Substitutions in a nanobody designed against a TIGR01244 family phosphatase

Target, a TIGR01244 family phosphatase from Betaproteobacteria: MTIQITKLSDDFSTAPQISVEDIAEIAQLGFKAIINNRPDNEGGGDQPTSSQLKAVAEALGLTYNHIPVIPNNIQVEQVATFATAYAVAPKPVLGFCRTGNRAGSIFKLAQVGK

Starting nanobody binder, numbered sequentially along the chain: EVQLVESGGGLVQPGGSLTLSCAASGSTDRIRAMAWYRQAPGKKRELVAGIDDEGGEVYMDSVKGRFTISRDNAKNSVYLQMNSLRAEDTAVYYCTAVKYSGVSGNNKLYWGQGTLVTVSS

This is the structural model for those sequences.
Amino acid sequence: MTIQITKLSDDFSTAPQISVEDIAEIAQLGFKAIINNRPDNEGGGDQPTSSQLKAVAEALGLTYNHIPVIPNNIQVEQVATFATAYAVAPKPVLGFCRTGNRAGSIFKLAQVGK
Amino acid sequence: EVQLVESGGGLVQPGGSLTLSCAASGSTDRIRAMAWYRQAPGKKRELVAGIDDEGGEVYMDSVKGRFTISRDNAKNSVYLQMNSLRAEDTAVYYCTAVKYSGVSGNNKLYWGQGTLVTVSS
Repeated sequence: MTIQITKLSDDFSTAPQISVEDIAEIAQLGFKAIINNRPDNEGGGDQPTSSQLKAVAEALGLTYNHIPVIPNNIQVEQVATFATAYAVAPKPVLGFCRTGNRAGSIFKLAQVGK
Repeated sequence: EVQLVESGGGLVQPGGSLTLSCAASGSTDRIRAMAWYRQAPGKKRELVAGIDDEGGEVYMDSVKGRFTISRDNAKNSVYLQMNSLRAEDTAVYYCTAVKYSGVSGNNKLYWGQGTLVTVSS
């Protein structure tokens, strides 16, 4: 299955919810890190857990960070945590949540004062 | 290039309100996010509130419920409505913006000159 990727900079792109199966494609596309902005159990029974995605990502050599953000409730502490995780992550980085919107917003908000 | 001009600062009593405005001019397409920072004398600059091009917002904890950030894309402007002002809100407030540079593929950060807010009896 082909994942839907939106590029926000040379080093950062977003996607909607990824599956375990998508991670091999993510690695083949050249991404070195994944940041998950979606809380576990948000989408019901067919949402992979962060730990399932982490295990597969790390097995394929990608770094993985989980920074859950509740919709419409981005907090300054999460922006700061994201900024730190992004700064140290190998590039390029793929961020995701349910639709990609939270991942895009937290990235943009981390950039606005850096 | 983007120029940011802040306005709306001034002297106000505790409990009062002010609206700050920041007008962006120049090459304002693809502004991805805008924010207000503030800096009081002798203190580090801090993020007060931010808003992105799709309506995502962030607020520092001490201003939640008192300050509201908003934007008007038609005027390329961002606003900070500041209610229930306190002495600790006294600072120079700076507008910032980040714009996507299609040429370099990276984001570029711009700062305004600042507008002073003084909360005093």

All structures and outcomes came from computational prediction, and none was measured in a laboratory.

1. Asp52→Ile, in the binder's CDR2, was predicted to be severely damaging. The aspartate had hydrogen-bonded to target Ser105 and rested against target Lys108, whereas the variant could not be placed reliably on the target. Isoleucine offers neither a hydrogen-bonding side chain nor a negative charge, so it probably suited this polar site poorly. The starting design remained the template.

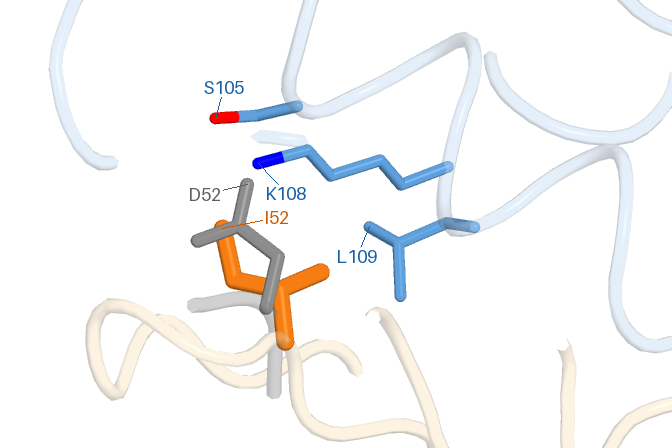
Asp52→Ile with target Ser105, Lys108 and Leu109; in close-ups the old side chain is gray, the new one orange and target residues blue. Dashes in these pictures mark polar contacts in a single prediction; the discussion ignores those that don't recur across predictions.

2. Gly105→Lys, in CDR3, left computed binding about level and was not kept. The glycine's backbone hydrogen bond to target Asp10 disappeared, and the lysine found no lasting partner. Binder Ser104 formed hydrogen bonds to that aspartate instead, which may have compensated.

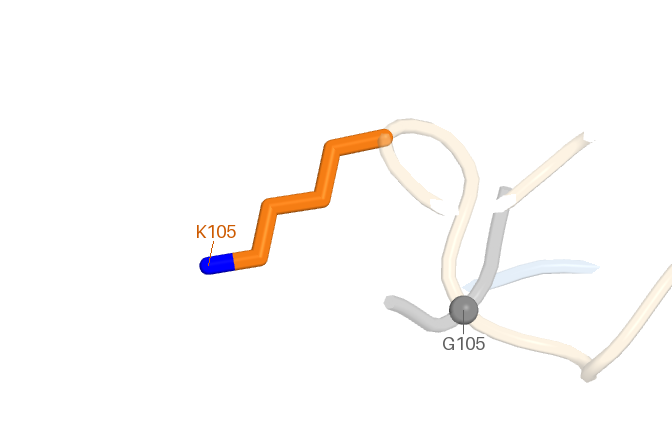
Gly105→Lys, with the old binder superimposed on the new pose.

3. With Gly56→Lys, in CDR2, computed binding went down, and the template stood. The glycine had only grazed target Ser105 and Leu109, and the lysine packed against the serine. That added contact did not explain the decline, although a long, positively charged side chain may be costly to fit here.

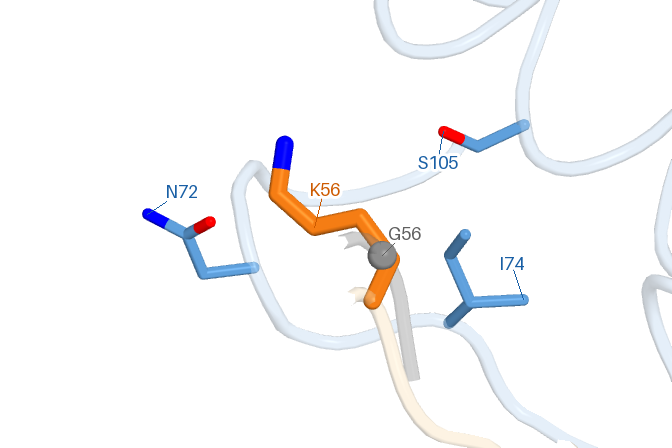
Gly56→Lys with target Asn72, Ile74 and Ser105.

4. Ala33→Trp, in CDR1, sent computed binding sharply down. The alanine's methyl group had sat against target Lys108 and Val112, and the variant had no dependable binding pose. The much larger indole ring probably could not fit against this target helix.

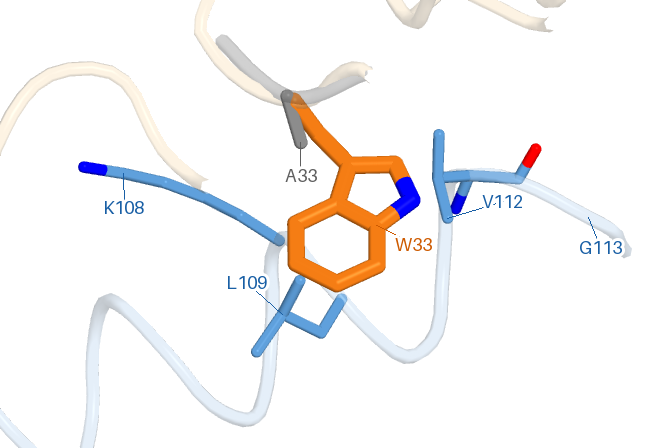
Ala33→Trp superimposed on the earlier pose, with target Lys108, Leu109, Val112 and Gly113.

5. Ile51→Phe/Tyr100→Trp, in CDR2 and CDR3, was predicted to be tolerated, without a gain, and was not adopted. Binder position 51 stayed at the fringe of target Leu109. The tryptophan packed against target Leu8 and hydrogen-bonded to its backbone, where the tyrosine had hardly made contact. However, binder Arg32 let go of that leucine and binder Gly105 lost its bond to target Asp10, suggesting an even trade.

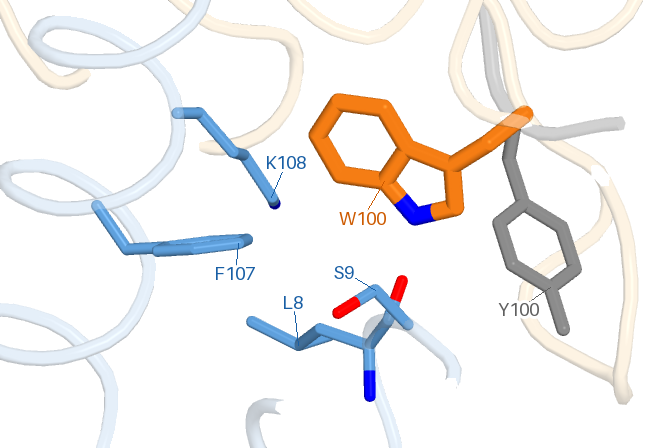
Tyr100→Trp with target Leu8, Ser9, Phe107 and Lys108.

6. Ala97→Tyr/Gly105→Thr, both in CDR3, was predicted to be damaging. Like the alanine, the tyrosine only brushed target Val112, while the threonine lost the backbone bond to target Asp10. Binder Arg32 also left target Leu8, and the hydrogen bond to the target Val112 backbone passed from binder Thr96 to Tyr37. Neither substitution could be blamed alone.

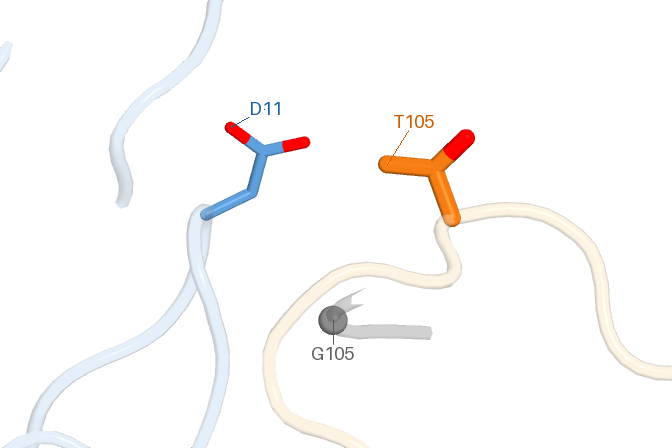
Gly105→Thr with target Asp11, the old binder superimposed on the new pose.

7. After Arg32→Asp, in CDR1, computed binding was essentially unchanged, and the template stayed. The arginine had packed against target Leu8 and Lys108 and hydrogen-bonded to the leucine's backbone. The aspartate kept only the lysine contact. Either the leucine contacts were dispensable, or a negative charge near the lysine offset their loss.

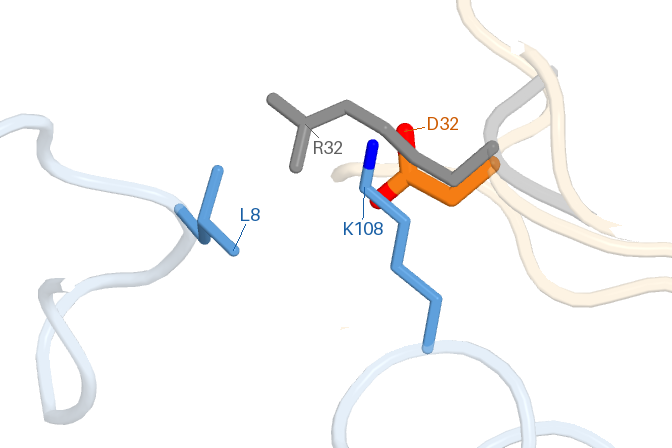
Arg32→Asp with target Leu8 and Lys108.

8. Glu57→Met/Asn107→Ser, in CDR2 and CDR3, was predicted to be neutral and was not retained. Both positions remained peripheral, the first near target Ile74 and the second near target Gln111. New nonpolar contacts, from binder Leu47 to target Val76 and binder Val58 to target Val79, may have balanced the loss of the backbone bond to target Asp10.

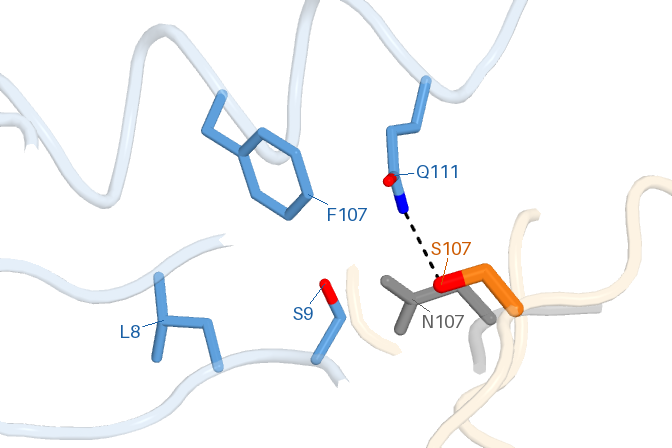
Asn107→Ser with target Leu8, Ser9, Phe107 and Gln111.

9. Computed binding went far down with Ala33→Trp/Asn106→His, in CDR1 and CDR3. No credible complex emerged. The asparagine had only skimmed target Ser9 and Asp10, and the tryptophan had been enough for such a loss in step 4, so crowding at binder position 33 was the likely cause.

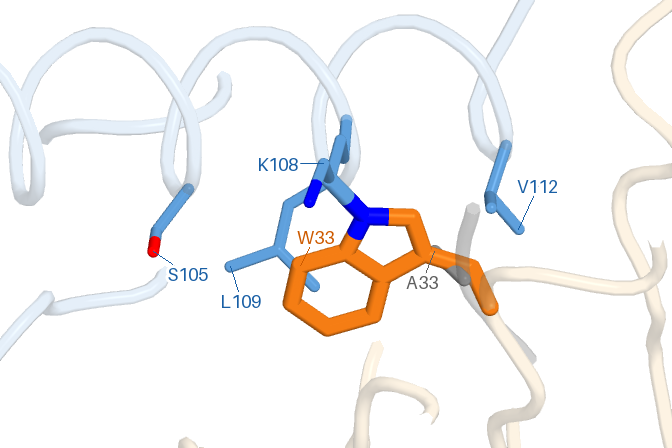
Ala33→Trp with target Ser105, Lys108, Leu109 and Val112.

10. Ala33→Ser/Ala97→Ser, in CDR1 and CDR3, was predicted to be highly damaging. Both alanines had lain near target Val112, the first closely and the second marginally, and the variant's placement was uncertain. Serine adds little bulk, so the cost may have come from putting hydroxyl groups in nonpolar surroundings. The two effects were not separated.

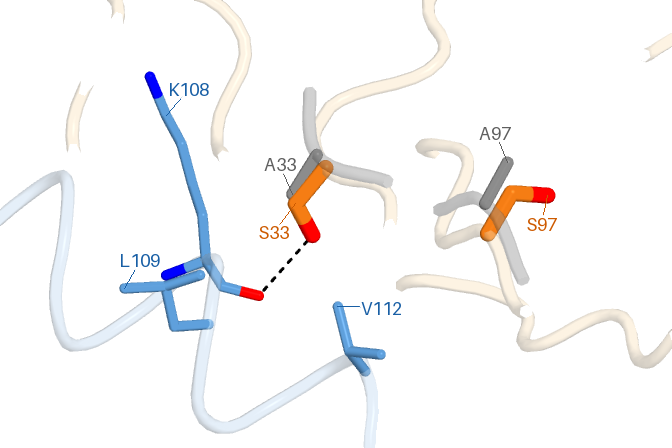
Ala33→Ser/Ala97→Ser with target Lys108, Leu109 and Val112.

11. With Asp52→Ile/Tyr59→His, both in CDR2, computed binding went steeply down. The variant had no reliable pose. The tyrosine had made only glancing contact with target Val76, and step 1 suggested that replacing the aspartate beside target Ser105 and Lys108 was sufficient explanation.

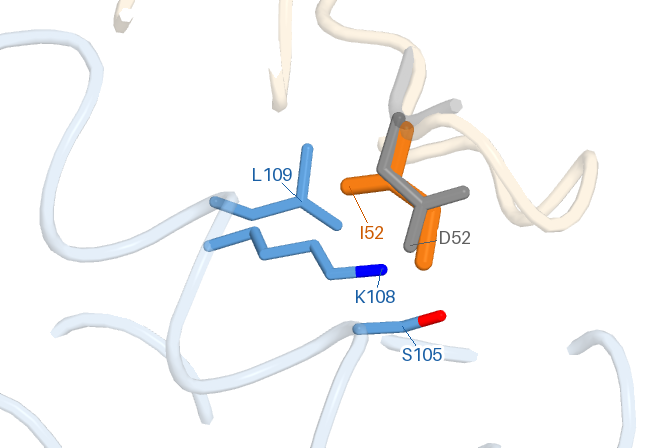
Asp52→Ile superimposed on the earlier pose, with target Ser105, Lys108 and Leu109.

12. Gly56→Val/Ser104→Thr, in CDR2 and CDR3, was predicted to be advantageous and became the template. The valine packed against target Ser105, which the glycine had scarcely reached, while position 104 stayed at the margin of target Asp10. Lysine had reached the same serine in step 3, so any benefit from valine plausibly lay in its compact, uncharged side chain. The threonine may also have contributed.

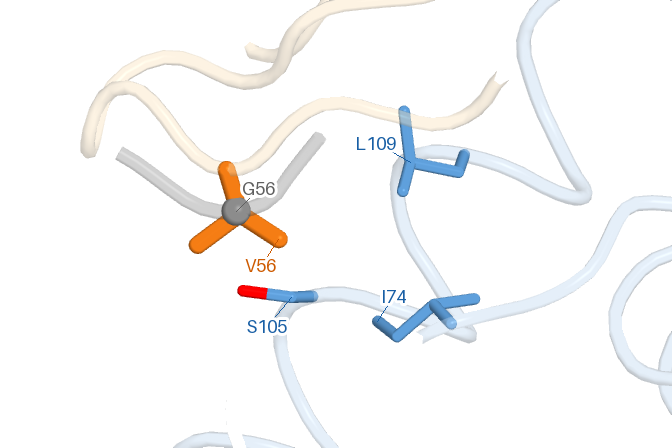
Gly56→Val with target Ile74, Ser105 and Leu109.

13. Ala33→Leu/Asn107→Val, in CDR1 and CDR3, took computed binding far below that of the new template. No trustworthy pose remained. The asparagine had been only loosely associated with target Ser9, Phe107 and Gln111, and its replacement had been tolerated in step 8. Leucine's bulk against target Lys108 and Val112 was therefore the likelier cause, though it was not tested alone.

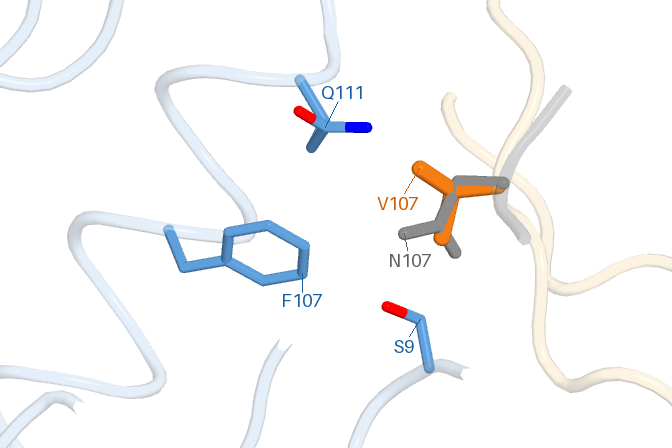
Asn107→Val superimposed on the earlier pose, with target Ser9, Phe107 and Gln111.

14. Arg32→Asp/Gly105→Ser, in CDR1 and CDR3, was predicted to be damaging. The hydrogen bonds to the backbones of target Leu8 and Asp10 were both lost. They had also gone in steps 2 and 5, but there new bonds to the same target residues had appeared. Losing both without replacement may have loosened this edge of the interface.

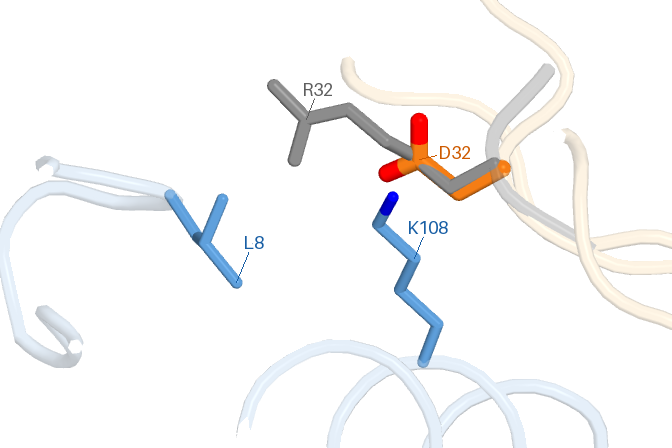
Arg32→Asp with target Leu8 and Lys108.

15. Computed binding went down with Thr104→Asn/Asn106→Asp, both in CDR3. Position 104 made little contact before or after, but the new aspartate placed a negative charge close to target Asp10. Repulsion between the carboxylates was a plausible cause, although the substitutions were only tested together.

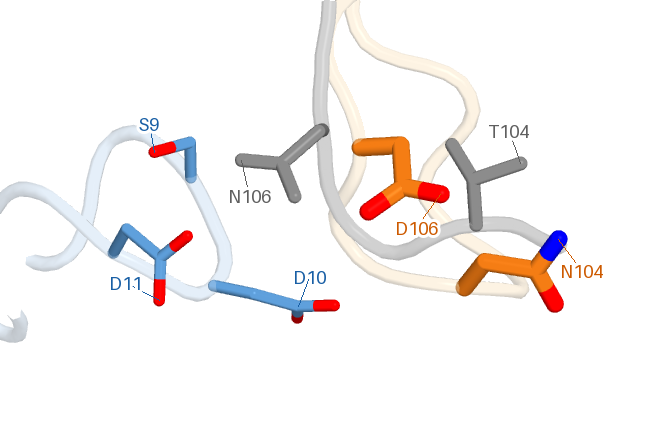
Thr104→Asn/Asn106→Asp with target Ser9, Asp10 and Asp11.

16. With Leu109→Asn, in the binder's CDR3, computed binding went up, and the variant became the template. The leucine had packed against target Val112, Gly113 and Lys114. The asparagine stayed against the last two and hydrogen-bonded to the backbones of target Gln111, Gly113 and Lys114. Its amide probably satisfied exposed peptide groups at the end of the helix, which leucine cannot do. Nearby, binder Tyr37 replaced Thr96 in bonding to the target Val112 backbone.

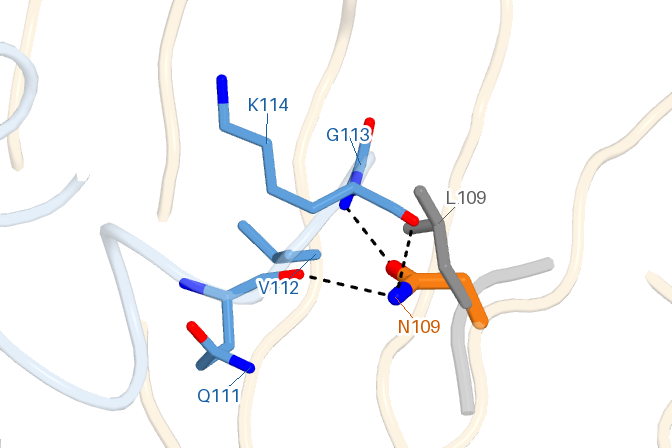
Leu109→Asn with target Gln111, Val112, Gly113 and Lys114.

17. Arg32→Met/Gly50→Ile, in CDR1 and CDR2, was predicted to be damaging. The methionine gave up target Leu8 and lay against target Lys108 and Gln111, while the isoleucine added packing with target Leu109 and Val112. Binder Ala33, however, lost its contacts with target Lys108 and Val112. The added bulk may have pushed the helix away from that alanine, but neither substitution was isolated.

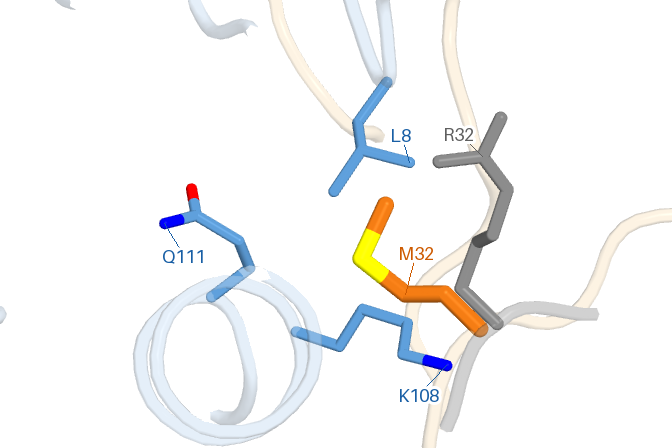
Arg32→Met with target Leu8, Lys108 and Gln111.

18. Glu57→Thr/Gly102→Val, in CDR2 and CDR3, was predicted to be advantageous and was carried forward. Position 57 still only grazed target Ile74, position 102 had no persistent target contact in either form, and binder Asp52 lost packing with target Ser105 while keeping its hydrogen bond. The contacts did not explain the gain.

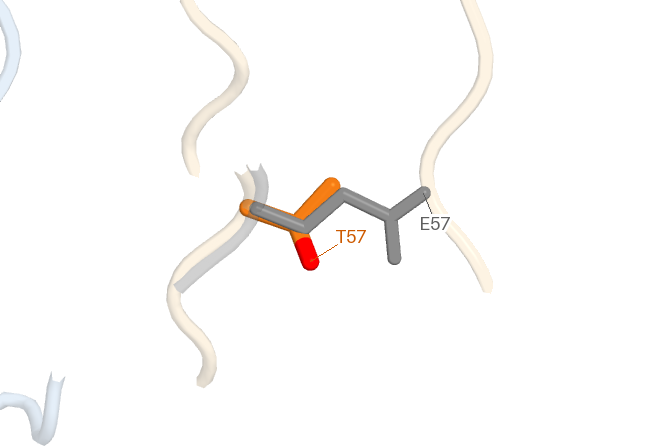
Glu57→Thr, with no target residue near enough to be drawn.

The best design carried Gly56→Val/Glu57→Thr/Gly102→Val/Ser104→Thr/Leu109→Asn. Its computed binding was far above that of the starting nanobody, and its interface was predicted with confidence.

Final sequence: EVQLVESGGGLVQPGGSLTLSCAASGSTDRIRAMAWYRQAPGKKRELVAGIDDEGVTVYMDSVKGRFTISRDNAKNSVYLQMNSLRAEDTAVYYCTAVKYSVVTGNNKNYWGQGTLVTVSS

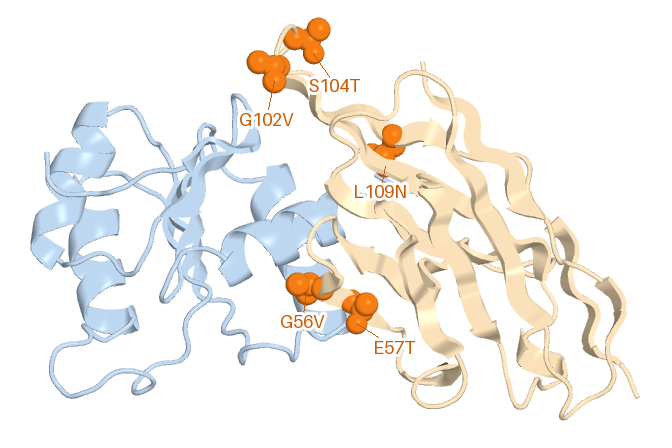
The whole final complex, with the target pale blue, the binder pale orange and the side chains that differ from the start as orange spheres.

The predictions favored a binder fitted closely to the target stretch from Ser105 to Lys114. At the center, they favored a small, nonpolar alanine at binder position 33, against target Lys108 and Val112, and an aspartate at 52 to hydrogen-bond to target Ser105. At the end of the helix, asparagine at binder position 109 was preferred to leucine, apparently because it could bond to the target backbone. A compact valine at 56 was favored together with threonine at 104, as was the unexplained pairing of Thr57 and Val102.

Several binder residues supported the modelled interface but were never varied. Asp53 formed a salt bridge with target Lys108, Val58 covered the nonpolar patch of target Ile74, Val76, Val79 and Leu109, and binder Ala35, Tyr37 and Val98 gathered around target Val112.

The predictions disfavored bulk at binder position 33, isoleucine at 52 and lysine at 56. Less certainly, from paired substitutions, they disfavored serines at 33 and 97, a large residue at 50, and a negative charge at 106 beside target Asp10. They also favored keeping at least one hydrogen bond to target Leu8 or Asp10, which binder Arg32 and Gly105 supplied in the best design.